Mutating a nanobody against a dinitrogenase iron-molybdenum cofactor biosynthesis protein

Target, from Methanobacterium: MIICVPSMESTGLLSKISTHFGKTPYFTILDMENNEIKTLETKKIESRHAGGKKTPAEIIIEINPDVVLCANLGLKAVEMLKEHGIKIYVEASGTVENSLKAYLNNELKLADENTACSEGH

Starting nanobody, numbered sequentially rather than by an antibody scheme: QVQLVESGGGLVQAGDSLRLSCAASGRVNLNGAMGWFRQAPGKERERVASISIGFRYTDYADSVKGRFTISRDNAKRTLYLQMNTLKPEDTAVYYCAATDDSGNTYWGQGTQVTVSS

Here is the predicted structure of the unmutated complex.
């Protein structure tokens, strides 16, 4: 299972997660088997001003993870990732490791159109 | 409230070994991932090695694999970095980092390692 975590740093499990998905400087990418980490890598996200051509959501689609763990995500990005079969969990906080623990303990919230529209009702 | 203090740095020759220690003090339970990081002049800080007991995972930067070993002594609340076969390009300030159960990260002040040829 491949898990992608928008991250503020390149410090692996100790990285703070990103609170601004659209401006995330890194993705931390974990390959998980049987609740154990097999591999961990960091992908630096180049800004559009430095020649970057893709949004963070488009880069995630290319990575094609099974799951994304993040603090929050806008409705358009949720819809885009769901169309590609990617599950998104929100309300992650702290480090990559803390977010991964919360995910495995079923403490994170699965994002969908109802979650993204909670403010309208 | 938490203090991390690195020690064991110094000036050595290429091929030598050093052992860095990071002692934690304070009343915070440091059960999260821990790691060693380094920053050379004019460069960004980079990950050297990290350890997670919860996920039974250790990793190393490619540049130090086979030469450096990270370890943790929970009884002494101390993180170690055994650095063998040191090279001039290992010259940097080395920092210890630790995390708690709430996702807070704590950094040490750093210790200088200088490797001459």
């Amino acid at each position: 299972m491949i898990i992608c975590v928008p991250s503020m740093e390149s410090t692996g499990l100790l990285s703070k997660i990103s609170t601004h998905f659209g401006k995330t400087p890194y993705f931390t990418i974990l390959d998980m088997e049987n609740n154990e980490i097999k591999t961990l890598e960091t992908k630096k996200i180049e800004s559009r001003h430095a020649g970057g051509k893709k949004t963070p959501a488009e880069i995630i689609i290319e990575i094609n993870p099974d799951v994304v763990l993040c603090a929050n995500l806008g409705l358009k990005a949720v819809e885009m990732l769901k169309e590609h079969g990617i599950k998104i969990y929100v309300e992650a906080s702290g480090t990559v490791e803390n977010s991964l623990k919360a995910y495995l303990n079923n403490e994170l919230k699965l994002a969908d159109e109802n979650t993204a529209c909670s403010e309208g009702h | 409230q938490v203090q991390l203090v690195e020690s064991g740095g110094g000036l050595v020759q290429a091929g030598d070994s050093l052992r860095l220690s990071c002692a934690a003090s304070g009343r915070v339970n440091l059960n999260g991932a821990m790691g060693w990081f380094r920053q050379a002049p004019g460069k960004e800080r980079e990950r050297v090695a990290s350890i997670s007991i919860g996920f039974r995972y250790t990793d190393y930067a490619d540049s130090v694999k086979g030469r450096f070993t990270i370890s943790r002594d929970n009884a002494k609340r101390t993180l170690y970095l055994q650095m063998n076969t040191l090279k001039p390009e290992d010259t940097a300030v080395y920092y210890c980092a630790a995390t708690d159960d709430s996702g807070n990260t704590y950094w040490g002040q750093g210790t200088q390692v200088t490797v001459s040829s």

All structures and binding effects here are computed predictions, not experimental measurements.

1. The first variant changes the nanobody's Asn31 to Pro, Gly32 to Ser, Ala33 to Ser and Tyr57 to Phe, and predicted binding is weaker. In CDR1, position 33 loses its contact with target Leu13 and its backbone hydrogen bond to target Glu97. In CDR2, Phe57 still rests against target Ile37 and Leu40 but lacks the hydroxyl to bond with the Leu40 backbone. Either loss could matter, and the starting design remains the baseline.

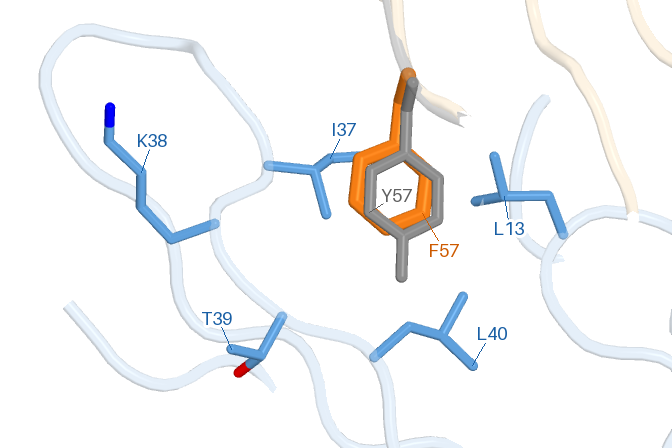
Tyr57 to Phe near target Leu13, Ile37 and Leu40, with the old side chain gray, the new one orange and target residues blue. These views use one predicted model apiece and draw its polar contacts as dashes; the text follows the consensus of the predictions, so the two can differ.

2. With Tyr57 to Phe and Thr105 to Val, predicted affinity rises. Phe57 gives up the hydrogen bond but now reaches target Leu13 and Thr39 as well as Ile37 and Leu40. In CDR3, Val105 settles against target Leu14, which threonine only grazed. Both mutations remove a hydroxyl beside greasy side chains, which may explain the gain. This variant becomes the baseline.

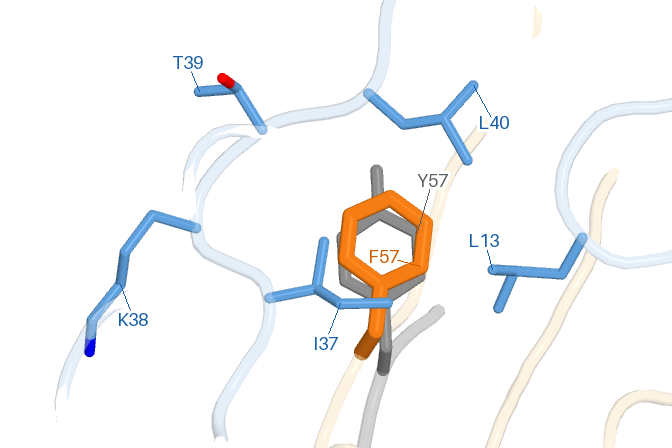
Tyr57 to Phe beside target Leu13, Ile37, Thr39 and Leu40.

3. Combining Ala33 to Arg, Asp101 to Ala, Ser102 to Thr and Gly103 to Ala makes predicted binding much weaker, and no reliable complex emerges. The three CDR3 residues had only glancing contacts, whereas Ala33 sat against target Leu13 and Leu14. A long, charged arginine may not fit there, though the variant does not isolate it.

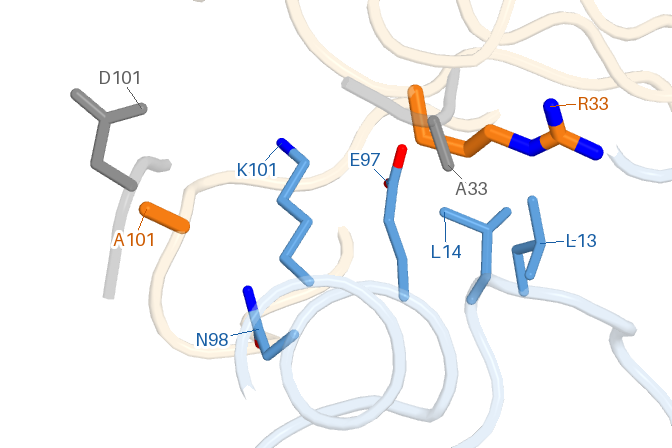
Ala33 to Arg and Asp101 to Ala, with target Leu13, Leu14, Glu97, Asn98 and Lys101.

4. Predicted affinity falls with Phe57 to Thr and Gly103 to Phe. The new ring at 103 lies against target Gly94, Thr95 and Asn98, but the small Thr57 keeps only target Ile37. The binder's Arg56 also slips off target Glu36, and its Phe55 loses a backbone hydrogen bond to target Ile37. The CDR2 losses seem to outweigh the CDR3 gain, and the baseline stays.

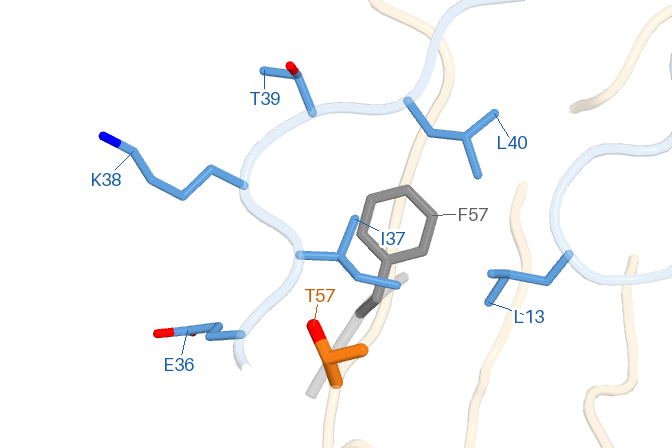
Phe57 to Thr beside target Leu13 and the stretch from Glu36 to Leu40.

5. Gly35 to Ser, Gly54 to Ala, Phe57 to Ile and Asp101 to Pro together weaken predicted binding sharply. Ser35 gains contact with target Leu14, the Pro101 backbone bonds to target Asn98, and Ala54 only skims the surface. Ile57 retains just target Ile37 from the ring's broad footprint. That loss may contribute, but the contacts do not explain so large a drop.

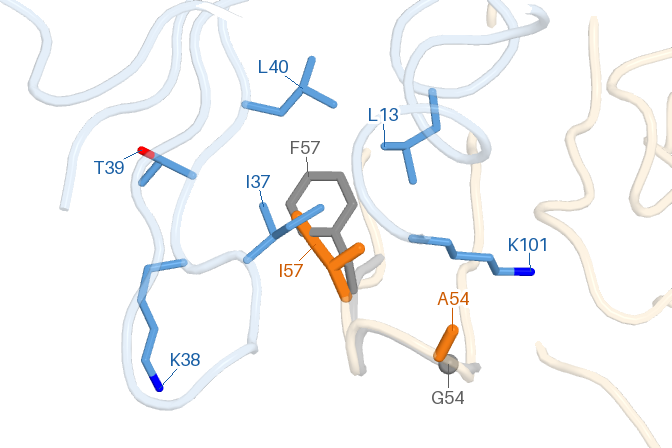
Phe57 to Ile and Gly54 to Ala, with target Leu13, Ile37, Leu40 and Lys101.

6. The variant carrying Gly54 to Ala, Arg56 to Gly, Phe57 to Leu and Val105 to Ile has weaker predicted binding. Glycine cannot keep the salt bridge between Arg56 and target Glu36. Leu57 holds target Leu13 and Ile37 but releases Thr39 and Leu40, while Ile105 trades target Leu14 for Lys16 and Thr95. Losing both a charge pair and hydrophobic cover is a plausible cause.

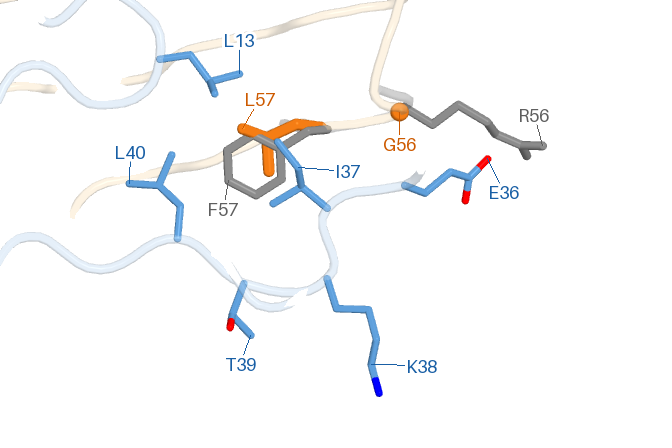
Phe57 to Leu and Arg56 to Gly, with target Leu13, Glu36, Ile37 and Leu40.

7. With Phe55 to Ile, Phe57 to Thr, Thr99 to Leu and Gly103 to Phe, predicted binding is stronger. Ile55 touches less than the ring did but stays on the target helix at Leu100, Lys101 and Leu104. Leu99 spans target Leu14 and Thr95, and Phe103 covers target Gly94, Thr95 and Asn98. Thr57 keeps only target Ile37 and the Arg56 salt bridge disappears, but framework Arg47 now contacts target Leu40 and bonds to its backbone.

Variant 4 had the same Thr57 and Phe103, so the turnaround comes from Ile55, Leu99 or both. All four mutations enter the baseline.

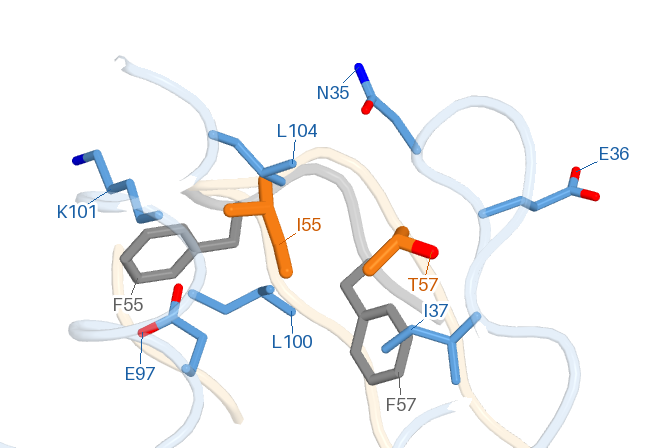
Phe55 to Ile and Phe57 to Thr near target Ile37, Leu100, Lys101 and Leu104, with the old binder overlaid on the new pose.

8. Asn31 to Asp, Ala97 to Val, Leu99 to Met and Asn104 to Leu bring a steep fall in predicted affinity. Asp31 forms a salt bridge with target Lys101, Val97 presses on target Leu14, and Met99 keeps leucine's partners. Leu104 makes no lasting contact. These interactions do not account for the result, a reminder that added contacts need not improve a design.

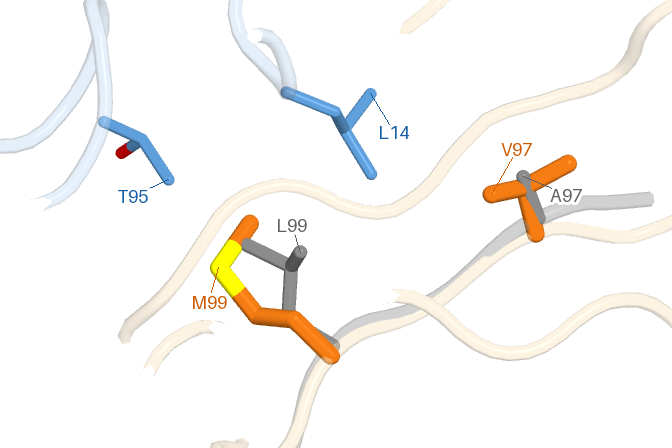
Leu99 to Met and Ala97 to Val beside target Leu14 and Thr95.

9. Predicted affinity rises with Asn31 to Leu, Gly54 to Leu, Thr58 to Leu and Ser102 to Arg. Leu54 lies against target Glu97, which glycine merely brushed, and the binder's Thr57 gains a hydrogen bond to the backbone of target Asn35. Leu58 hardly reaches the target, and Leu31 and Arg102 make no steady contact. Leu54 is the most visible candidate for the gain, but it is not tested alone. The whole set joins the baseline.

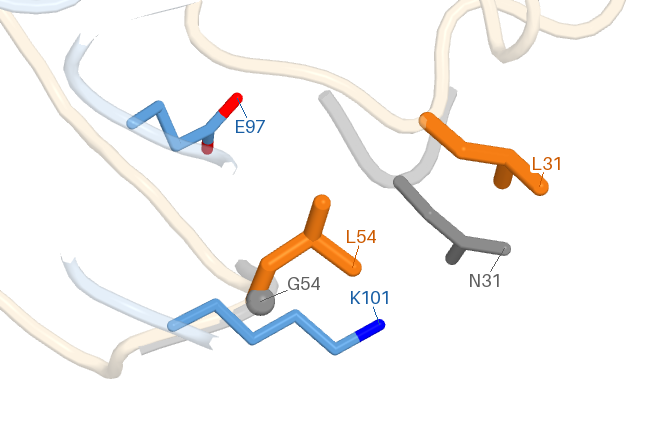
Gly54 to Leu and Asn31 to Leu, with target Glu97 and Lys101.

10. Changing Ser50 to Gly and Asp59 to Glu weakens predicted binding. Glu59 meets target Ile37 and Leu40 as aspartate did, while Gly50 gives up a faint touch on target Leu13 and Leu14. Nearby, the binder's Ile55 and Thr57 both lose hydrogen bonds to target Asn35, and Ile55 leaves target Leu104. A shift in CDR2 may cost more than new contacts at Ala33 and Leu54 return.

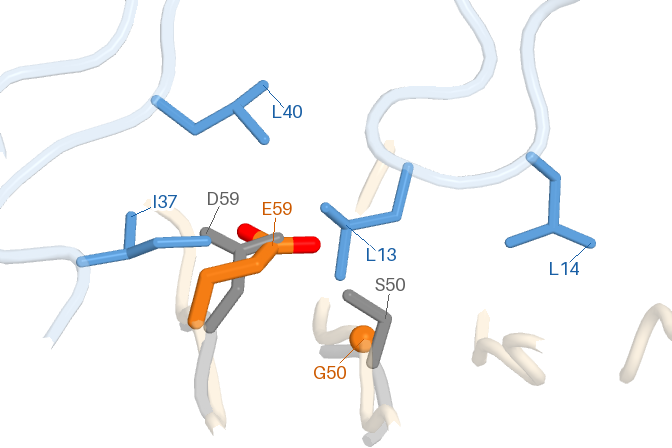
Asp59 to Glu and Ser50 to Gly, with target Leu13, Leu14, Ile37 and Leu40.

11. With Ala33 to Tyr, Ser50 to Val, Ser52 to Arg and Ile55 to Phe, predicted binding is far weaker and the pose is uncertain. Ser52 and the Ala33 backbone both hydrogen-bonded to target Glu97. Arginine complements that glutamate's charge, but it and tyrosine may be too large for the space.

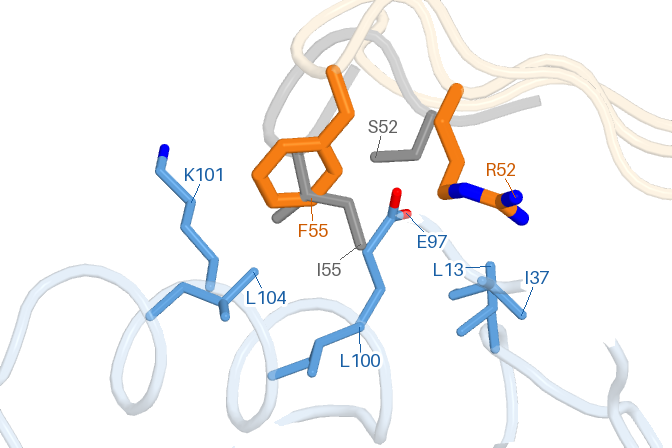
Ile55 to Phe and Ser52 to Arg, with target Glu97, Leu100, Lys101 and Leu104.

12. Predicted affinity drops heavily after Gly32 to Met and Leu54 to Phe, leaving no trustworthy binding mode. Gly32 skimmed target Glu97 and Leu54 rested on it. Enlarging both may crowd this part of the helix, or CDR1 may need glycine's backbone freedom.

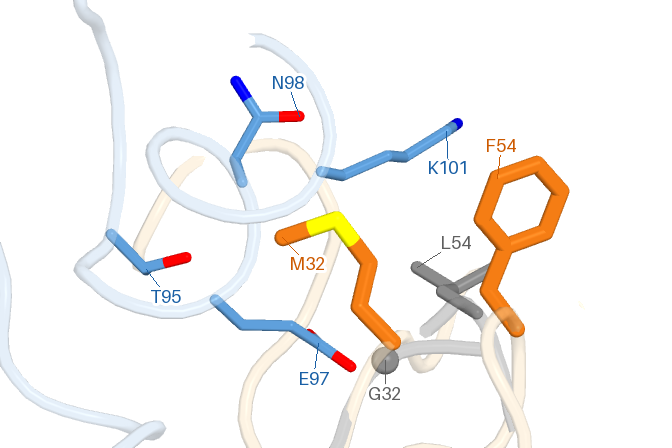
Leu54 to Phe and Gly32 to Met near target Glu97, Asn98 and Lys101, with the variant overlaid on the earlier design's pose.

13. Ala33 to Leu, Ser52 to Lys, Arg56 to Lys and Phe103 to Leu give much weaker predicted binding, without a dependable structure. Arg56 was by now peripheral. The other mutations enlarge both small partners of target Glu97 and remove the ring over target Gly94, Thr95 and Asn98. Any of these could be responsible.

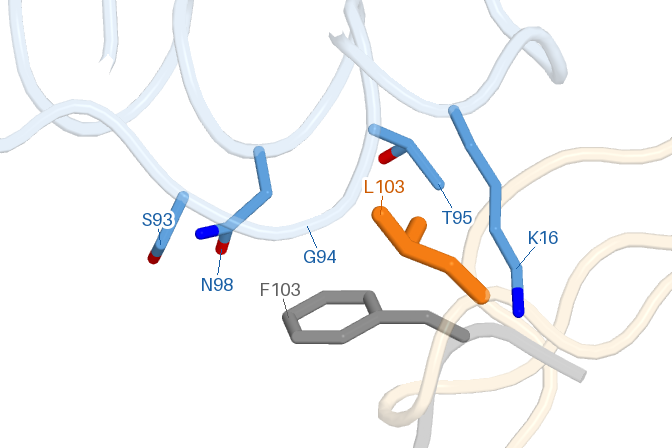
Phe103 to Leu near target Gly94, Thr95 and Asn98, with the variant overlaid on the earlier design's pose.

14. For Gly32 to Lys, Ala33 to His, Thr57 to His and Leu99 to Tyr, predicted affinity falls a long way, and the binder cannot be placed with confidence. Every replacement is bulkier. Thr57 had bonded to target Asn35, and Ala33 and Leu99 had flanked target Leu14, so crowding is a reasonable guess.

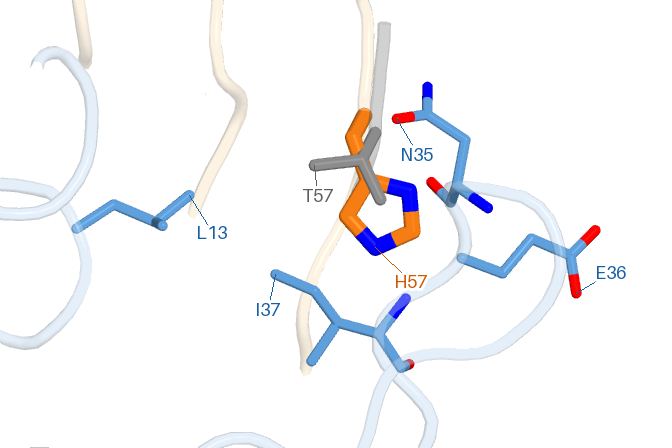
Thr57 to His near target Leu13, Asn35 and Ile37, with the variant overlaid on the earlier design's pose.

15. Leu58 to Phe, Ala97 to Val, Leu99 to Phe and Phe103 to Tyr leave predicted binding far weaker, with no convincing pose. The three CDR3 mutations add volume where the loop met target Leu14 and Thr95, perhaps overfilling it. Val97 also appeared in variant 8, which makes it a suspect without establishing its role.

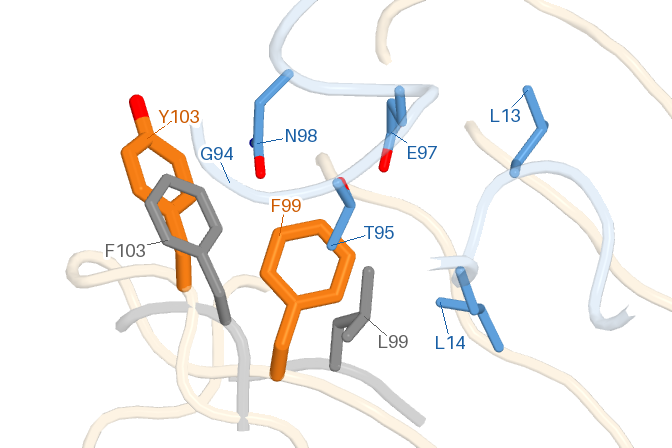
Phe103 to Tyr and Leu99 to Phe, with target Leu14, Gly94, Thr95 and Asn98.

16. With Thr57 to Tyr and Leu58 to Met, predicted affinity falls sharply. Tyr57 reaches target Leu13 and Ile37 but loses threonine's bond to target Asn35, and Met58 has no stable contact. The binder's Ile55 also loses target Asn35 and Leu100. Tyrosine occupied position 57 at the start, so its fit probably depends on the surrounding loop. The baseline is unchanged.

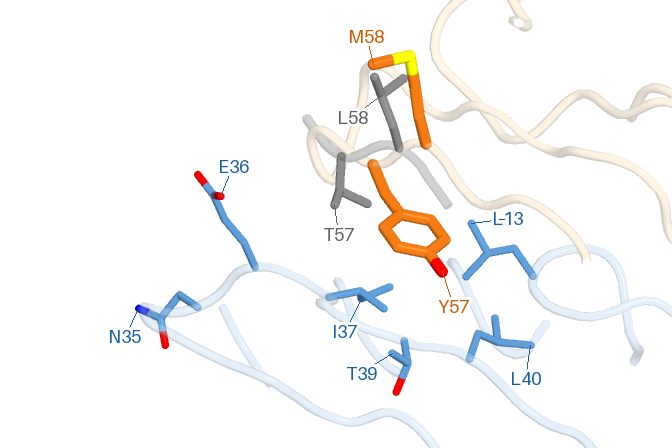
Thr57 to Tyr and Leu58 to Met, with target Leu13, Asn35, Ile37 and Leu40.

The best design is variant 9, which includes the mutations retained from variants 2 and 7. Its interface is confidently modelled, and its predicted binding is much stronger than the starting nanobody's.

Final sequence: QVQLVESGGGLVQAGDSLRLSCAASGRVNLLGAMGWFRQAPGKERERVASISILIRTLDYADSVKGRFTISRDNAKRTLYLQMNTLKPEDTAVYYCAALDDRFNVYWGQGTQVTVSS

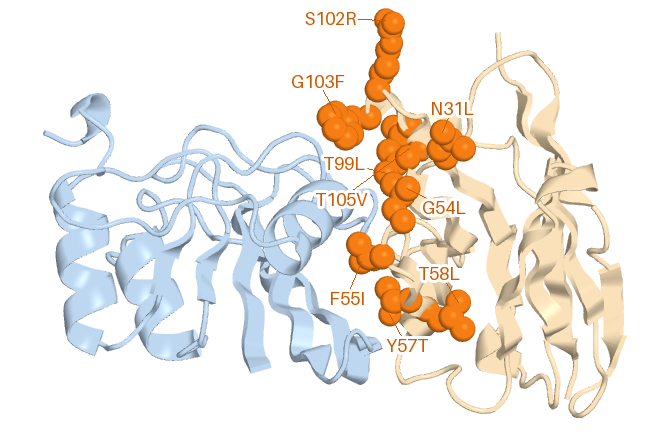
The final complex, with the target pale blue, the binder pale orange and side chains that differ from the start as orange spheres.

The predictions favor a binder that covers this target's hydrophobic patches with closely sized side chains. An aliphatic Ile55 suits target Leu100, Lys101 and Leu104, while Leu99 bridges target Leu14 and Thr95 and aromatic Phe103 covers target Gly94, Thr95 and Asn98. Framework Phe37 and Trp107 add cover at target Thr11. Around target Glu97, the favored arrangement is a small Ala33 and Ser52 providing hydrogen bonds, with Leu54 alongside.

Along the target's Asn35 to Leu40 stretch, the binder's Arg47, Thr57 and Lys65 bond to the backbone, and Asp59 lies against target Ile37 and Leu40. Position 57 depends on context, with phenylalanine in an earlier baseline and threonine in the final one.

The predictions argue against bulk at binder positions 32, 33 and 52, larger residues at 97 and 99 together, and mutations that cost CDR2 its bonds to target Asn35. Because mutations came in groups, these preferences are inferences rather than single-residue rules.